Scientist: A phenylalanine on a strand near the N-terminus marks this site on YoeB, a putative bacterial mRNA interferase. The binder is a nanobody, and numbering is sequential along each chain.

Target: MEIVFLPKANDDLDFWKKSGNSIVQKKIHSLLLAISDSPFEGIGKPEPLKYNLTGKWSRRINSEHRIIYAVSEIEQIIKIYSLRGHYN

Starting binder: QVQLVESGGGLVQAGGSLRLSCAASGRTSGIVAMGWYRQAPGKQRELVAAIRDDGRTRYGDFVKGRFTISRGNAKNTVYLQMNSLSVEDTAVYYCAATSPIGELSGNTLRISEEYWGQGTQVTVSS

Predicted structure:
């Protein structure tokens, strides 16, 4: 499936690129590949989210940060909502 | 890099029709998909229709043949023809466009960025 970055996720990606934190950048890269291959299982402790985030999933970058994403079966894409911080 | 401007929203009676337009400007040559999403109060944003650069279209299940997405001659404009409107179609309608930004892992995973317009209100009265 294709990965599509929503506006906040694109800003977060720019933040990580400018940060110089190669460990986080490599982790994000690995997680995006894993999400694309198997959206609901694999590395990073995939977890379905609840409440106002129902339909979205989380994967751990580290203790502080998560990738928030959703699968659109109709569009055959994976939407990345955020790559920085925790969910609400 | 891409700006999207919607037009054509407004008030319409149930059973009526409305045509939405969206014009893209900026770096539009890389756009590979454009489409429409909608969001009613208290609901999540949902796909209405999308059209790819190869002409393939996709519709949300609720559309049921009532809406048609099409592309303008210059390919940087999309239209949404909405027929047989009902009160349940009342929402803010957003234009979106998708453009590739690169690849991860040496060309094994294509990545794209999605741009959004400001939205146009569609209100269907009974």
């Amino acid at each position: 499936m294709e990965i599509v970055f929503l506006p906040k996720a694109n800003d977060d990606l720019d933040f990580w690129k400018k940060s110089g934190n190669s460990i986080v950048q490599k982790k994000i890269h690995s997680l995006l590949l894993a999400i694309s291959d198997s959206p609901f299982e694999g590395i990073g402790k995939p977890e379905p989210l609840k409440y106002n985030l129902t339909g979205k999933w989380s994967r751990r970058i580290n203790s502080e940060h998560r990738i928030i994403y959703a699968v659109s079966e109709i569009e055959q894409i994976i939407k990345i909502y955020s790559l920085r911080g925790h969910y609400n | 890099q891409v700006q999207l401007v919607e037009s054509g929203g407004g008030l319409v009676q149930a059973g009526g029709s409305l045509r939405l337009s969206c014009a893209a400007s900026g770096r539009t040559s890389g756009i590979v998909a454009m489409g429409w999403y909608r969001q009613a109060p208290g609901k999540q944003r949902e796909l209405v229709a999308a059209i790819r650069d190869d002409g393939r279209t996709r519709y949300g299940d609720f559309v049921k043949g009532r809406f048609t997405i099409s592309r303008g001659n210059a390919k940087n404009t999309v239209y949404l023809q909405m027929n047989s409107l009902s009160v349940e179609d009342t929402a803010v309608y957003y234009c979106a466009a998708t453009s590739p930004i690169g690849e991860l892992s040496g060309n094994t995973l294509r990545i794209s960025e999605e741009y959004w317009g400001q939205g146009t209100q569609v209100t269907v009265s009974s």

Colleague: All structures and effects here are computed rather than measured, based on how a model rates the interface. Each round mutates the template, our best binder so far.

Scientist: Binder Arg52 and Arg58 lie in CDR2. The first forms a salt bridge with target Glu2; the second touches target Ile74 and hydrogen-bonds to its backbone. Does R52L+R58S favour or disfavour complex formation?

Colleague: It is predicted to disfavour it strongly, leaving no reliable pose. Losing the salt bridge may contribute.

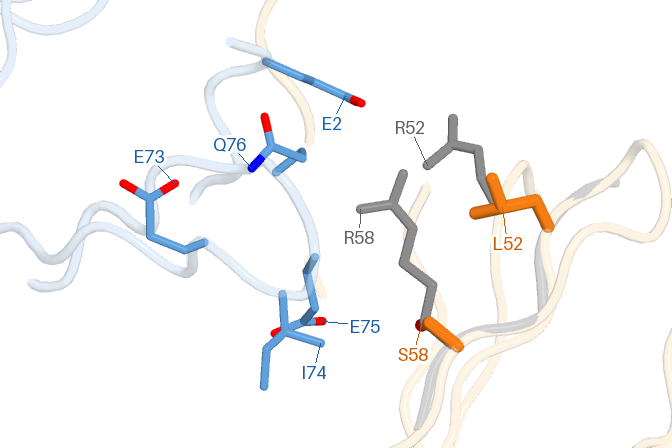
R52L+R58S overlaid on the template pose near target Glu2 and Ile74, with old side chains gray, new ones orange and target residues blue. Each close-up shows one of several predicted models, with close polar atoms joined by dashes; the discussion ignores those that don't recur across predictions.

Scientist: R58N+L104F changes Arg58 and CDR3's Leu104, which rests against target His29 and Leu32 on a helix. Does it compromise binding?

Colleague: Yes, severely, in the prediction. The placement is uncertain, so contacts cannot explain why.

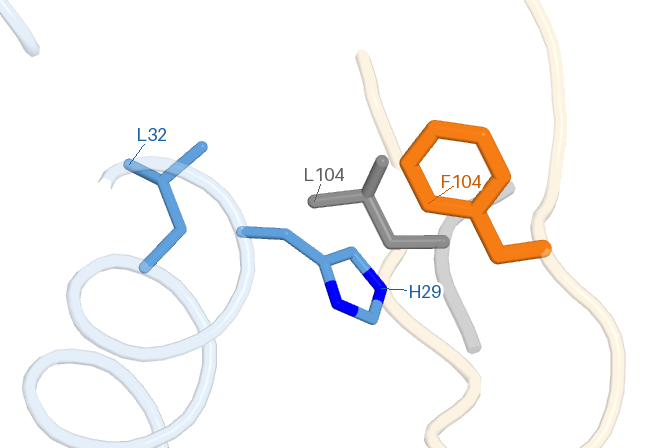
L104F overlaid on the template pose beside target His29 and Leu32.

Scientist: Binder Ser105 touches target Leu33, while binder Ser112 hydrogen-bonds to target Glu2 and pairs backbones with Ile3 and Phe5. Is L104Q+S105L+S112L worse at binding?

Colleague: Yes, it is modelled as worse, with no dependable pose. Leucine cannot replace serine's hydroxyl, and glutamine may suit the helix poorly.

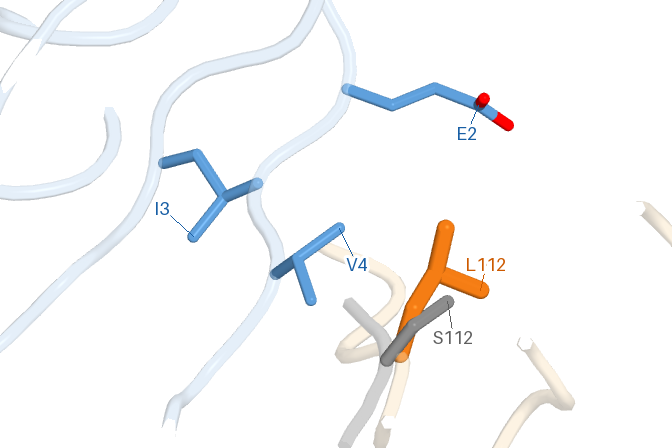
S112L beside target Glu2, Ile3 and Val4.

Scientist: Binder Ile111 lies against target Ile3 and Phe5. Does R52K+I111F+S112F, which also changes both partners of target Glu2, weaken or strengthen the grip?

Colleague: It weakens the predicted grip. The arrangement is unresolved, but two adjacent rings might crowd the target strand.

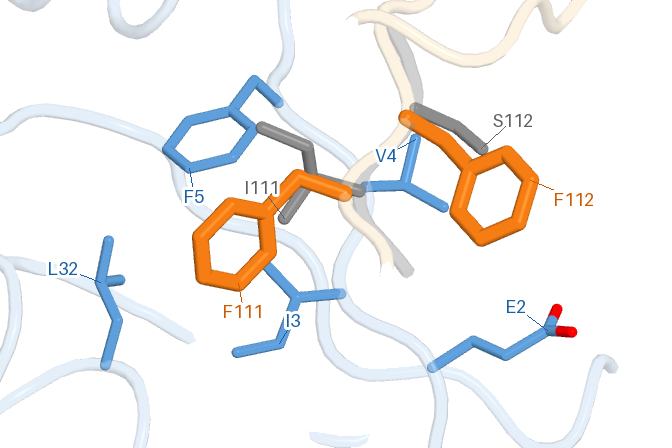
I111F+S112F near target Glu2, Ile3, Phe5 and Leu32.

Scientist: S105A+S112D replaces the serines at target Leu33 and Glu2. Is association favoured or disfavoured?

Colleague: Heavily disfavoured, the model suggests. No clear pose emerges, though aspartate could repel target Glu2.

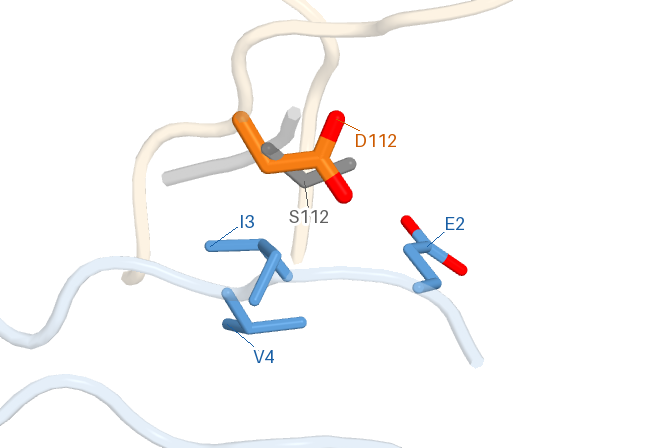
S112D overlaid on the template pose beside target Glu2, Ile3 and Val4.

Scientist: Does R58N+S105R, at the contacts with target Ile74 and Leu33, compromise binding?

Colleague: Yes, predicted binding falls sharply. The geometry is doubtful, but a long, charged arginine may sit badly against target Leu33.

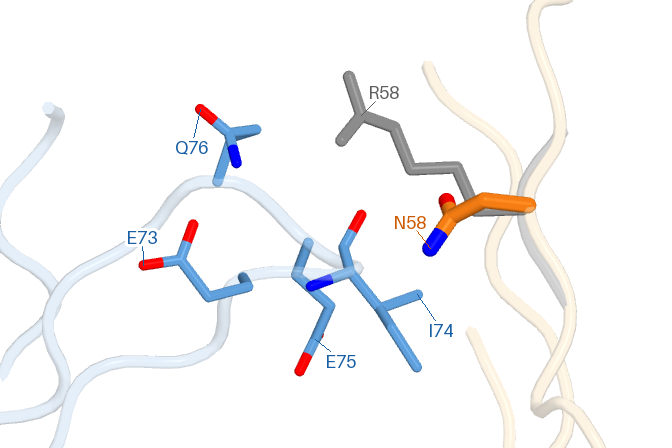
R58N overlaid on the template pose near target Ile74 and Glu75.

Scientist: L104I+I111V alters the residues lying on the target's helix and its Ile3 and Phe5. Is this variant a worse binder?

Colleague: Far worse, as computed, and without a settled pose. Both replacements are hydrophobic, so shape and reach probably matter too.

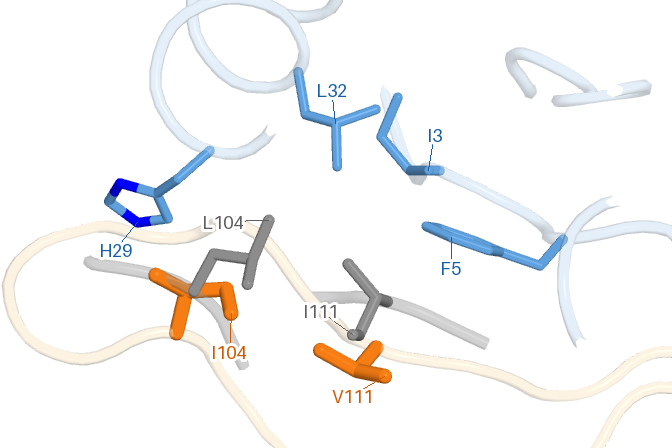
L104I+I111V overlaid on the template pose against target Ile3, Phe5, His29 and Leu32.

Scientist: Binder Arg110 only grazes target Glu2 and Ile3. Does R110L+S112R, along that same strand, loosen or tighten the hold?

Colleague: It greatly loosens the expected hold. The contacts are unclear; perhaps arginine is too large for serine's place.

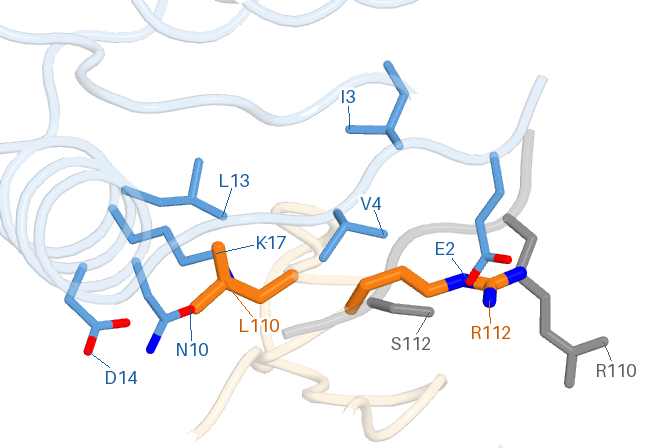
R110L+S112R overlaid on the template pose near target Glu2, Ile3 and Asn10.

Scientist: Binder Ile101, in CDR3, has no consistent target contact. Does I101L+S112R favour or disfavour the complex?

Colleague: The prediction strongly disfavours it and offers no firm placement. Suspicion falls on the recurring S112R, though it never appears alone.

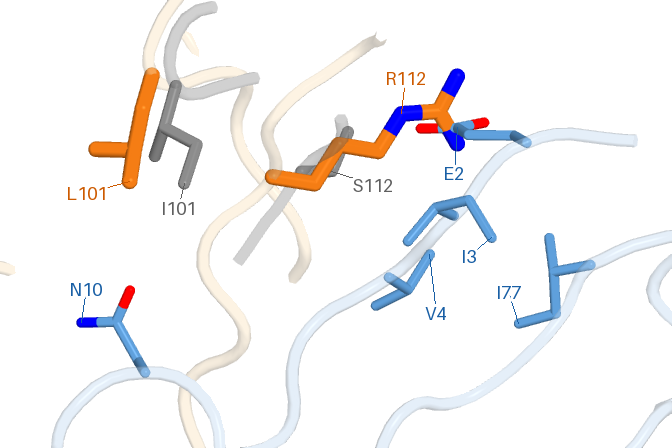
I101L+S112R overlaid on the template pose near target Glu2, Val4 and Asn10.

Scientist: Binder Leu109 nestles against target Ile3 and Ser36. Does L104Y+L109W, changing both helix-facing leucines, compromise binding?

Colleague: Yes, badly, according to the model. The pose is unreliable, but aromatic bulk may keep CDR3 from seating.

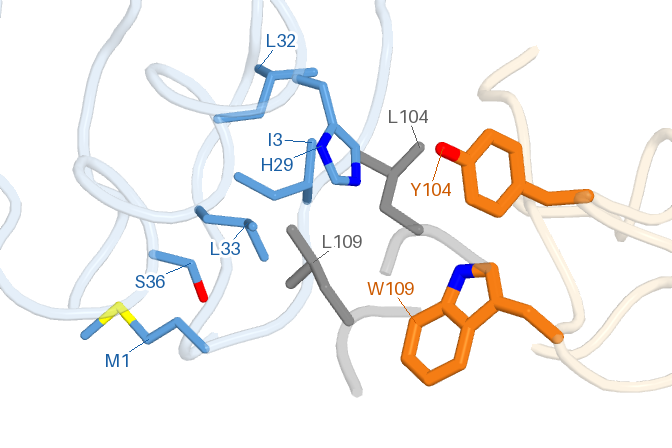
L104Y+L109W overlaid on the template pose against target Ile3, His29, Leu32 and Ser36.

Scientist: Binder Tyr59, in CDR2, brushes target Ile74. Is Y59F+L109Y+S112R, which also changes two contacts with target Ile3, worse at binding?

Colleague: Yes, it is predicted to be much worse, with no convincing pose. Crowding at the strand is plausible. The starting design remains the template.

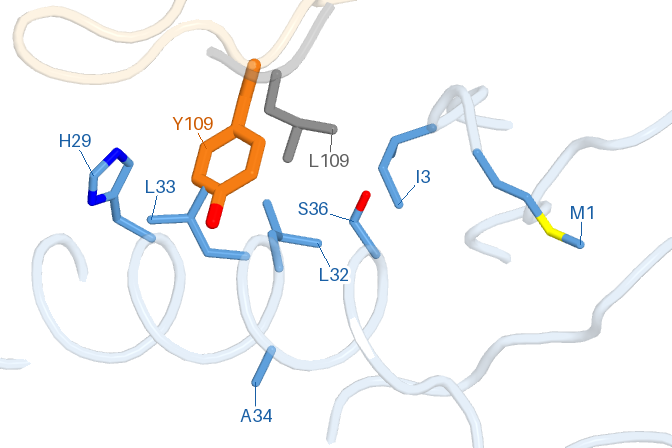
L109Y overlaid on the template pose near target Ile3, Leu33 and Ser36.

Scientist: In CDR3, Ser105 touches target Leu33, while Thr108 has no regular partner. Does S105G+T108G weaken or strengthen the grip?

Colleague: It strengthens the modelled grip and becomes the template. Gly105 skims target His29 and Leu33, and Gly108 still lacks a partner. Binder Gln44 gains a hydrogen bond to target Lys56, and binder Arg110 settles against target Glu2. Glycine allows backbone angles other residues resist, so either mutation may help the loop fit.

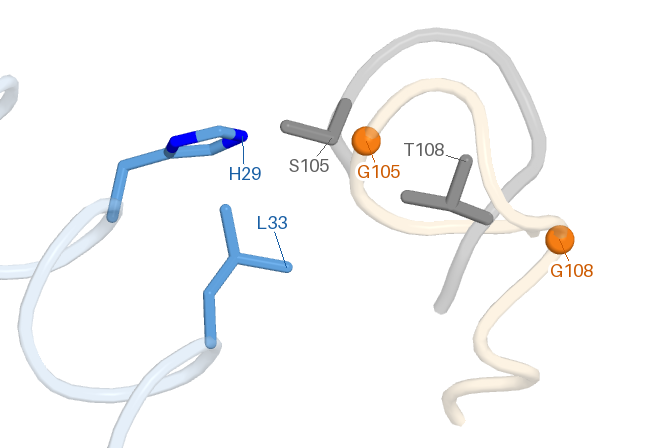
S105G+T108G with target His29 and Leu33.

Scientist: Binder Arg58 now rests on target Ile74 and Glu75. Binder Tyr59 still brushes Ile74, and CDR3's Asn107 makes no lasting contact. Is complex formation favoured or disfavoured by R58N+Y59F+N107S?

Colleague: Favoured in the prediction, so all three carry forward. Asn58 lies against target Ile74, Phe59 grazes it, and Ser107 just reaches target Leu33, while binder Arg110 loses its packing on Glu2. These contacts don't explain the gain. Still, R58N appeared in two losing variants, so its companions or the earlier template may have been the trouble.

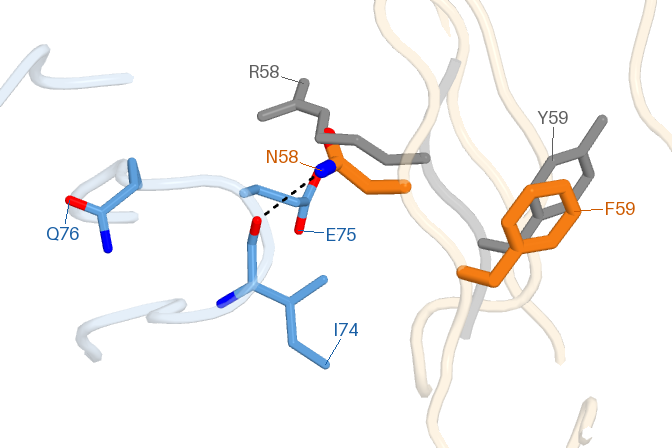
R58N+Y59F beside target Ile74, Glu75 and Gln76.

Scientist: F59S+L109W replaces the ring near target Ile74 and the leucine on target Ile3 and Ser36. Does it compromise binding?

Colleague: Yes, computed binding drops steeply, and the pose becomes uncertain. Every variant with an aromatic at binder position 109 has lost, suggesting limited room.

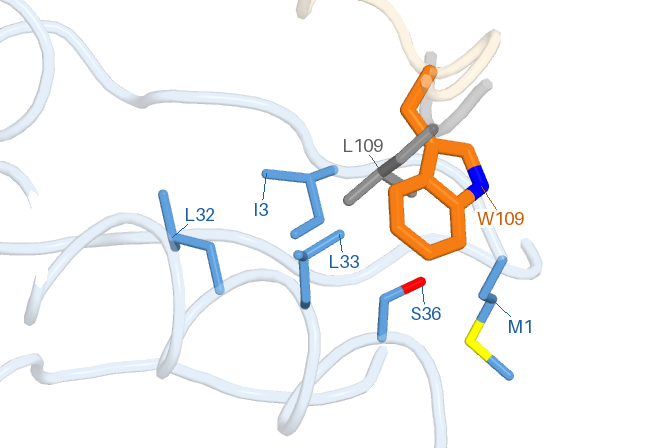
L109W overlaid on the template pose near target Ile3, Leu33 and Ser36.

Scientist: In CDR3, Glu113 touches and hydrogen-bonds to target Asn10. Its neighbour Glu114 pairs backbones with target Phe5 and contacts Leu6. Is E113T+E114Q worse at binding?

Colleague: No, it is predicted to be better, and becomes the template. Thr113 gives up the hydrogen bond, only brushing target Val4, Phe5 and Asn10. Gln114 keeps both contacts, and binder Ile101 now meets target Phe5. That packing, or shedding two negative charges, may help, but neither mutation can be credited alone.

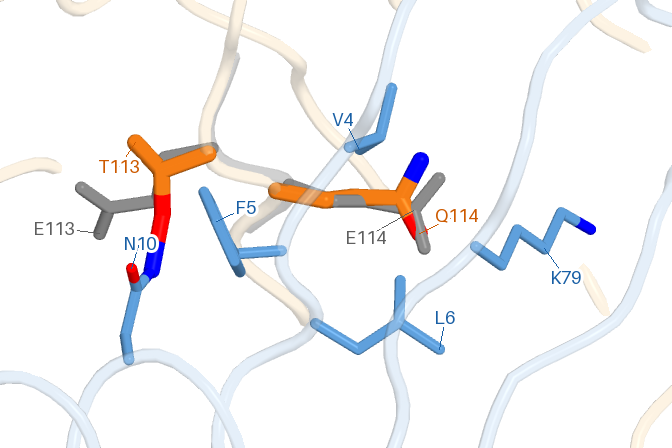
E113T+E114Q near target Val4, Phe5, Leu6 and Asn10.

Scientist: In this template, binder Asn58 touches target Ile74 and hydrogen-bonds to its backbone, while binder Phe59 skims it. Does N58V+F59M weaken or strengthen the grip?

Colleague: Neither; the expected grip is essentially unchanged, and the template stays. Val58 keeps the packing without the hydrogen bond, and Met59 makes only glancing contact, so that bond seems dispensable.

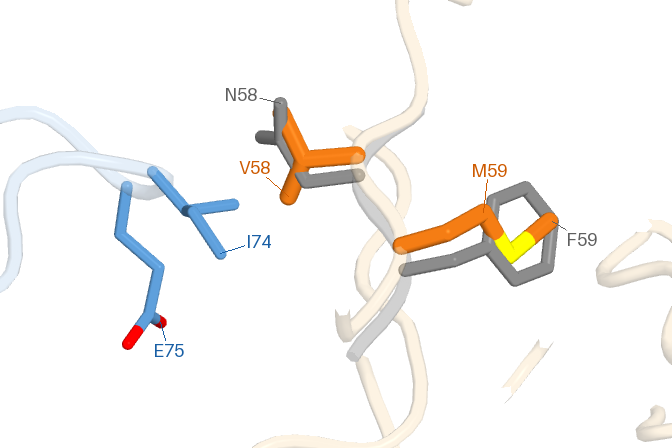
N58V+F59M beside target Ile74 and Glu75.

Scientist: Which design ranks highest overall?

Colleague: The one carrying R58N+Y59F+S105G+N107S+T108G+E113T+E114Q. Its predicted binding is far better than the start's, and its interface is confidently modelled.

Final binder: QVQLVESGGGLVQAGGSLRLSCAASGRTSGIVAMGWYRQAPGKQRELVAAIRDDGRTNFGDFVKGRFTISRGNAKNTVYLQMNSLSVEDTAVYYCAATSPIGELGGSGLRISTQYWGQGTQVTVSS

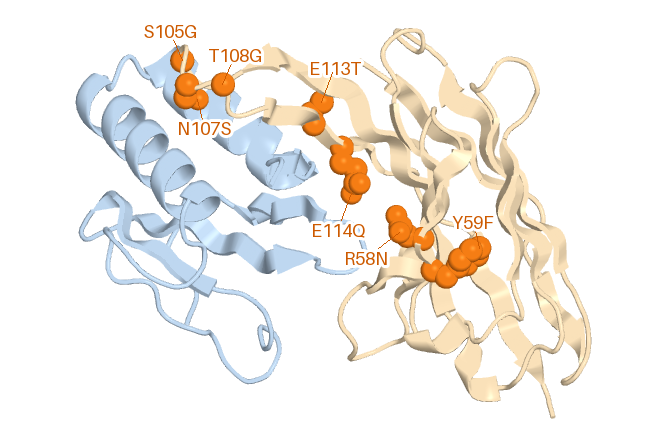
The final complex, with the target pale blue, the binder pale orange and side chains that differ from the start as orange spheres.

Scientist: So what does this target want from a binder?

Colleague: The predictions favour a CDR3 whose backbone, at positions 110, 112 and 114, pairs with target Ile3 and Phe5. Aliphatic side chains cover the surrounding surface: binder Ile101 and Ile111 at target Phe5, and binder Leu104 and Leu109 on the helix. Small, polar Ser112 bonds to target Glu2. Glycines at binder positions 105 and 108 are favoured as a pair, as are neutral polar residues at 113 and 114, while 58 accepts asparagine or valine.

The framework, never varied here, adds hydrogen bonds from Tyr37 to target Glu75 and Lys79, and from Gln44 to the target loop around Thr54. Binder Leu47 covers target Ile74, and binder Trp116 covers target Leu6 and Pro7.

The predictions argue against aromatics at binder positions 104 and 109, reshaping Ile111, and bulk or charge at 112. Each warning rests on combined mutations, so the blame on any single position is an inference.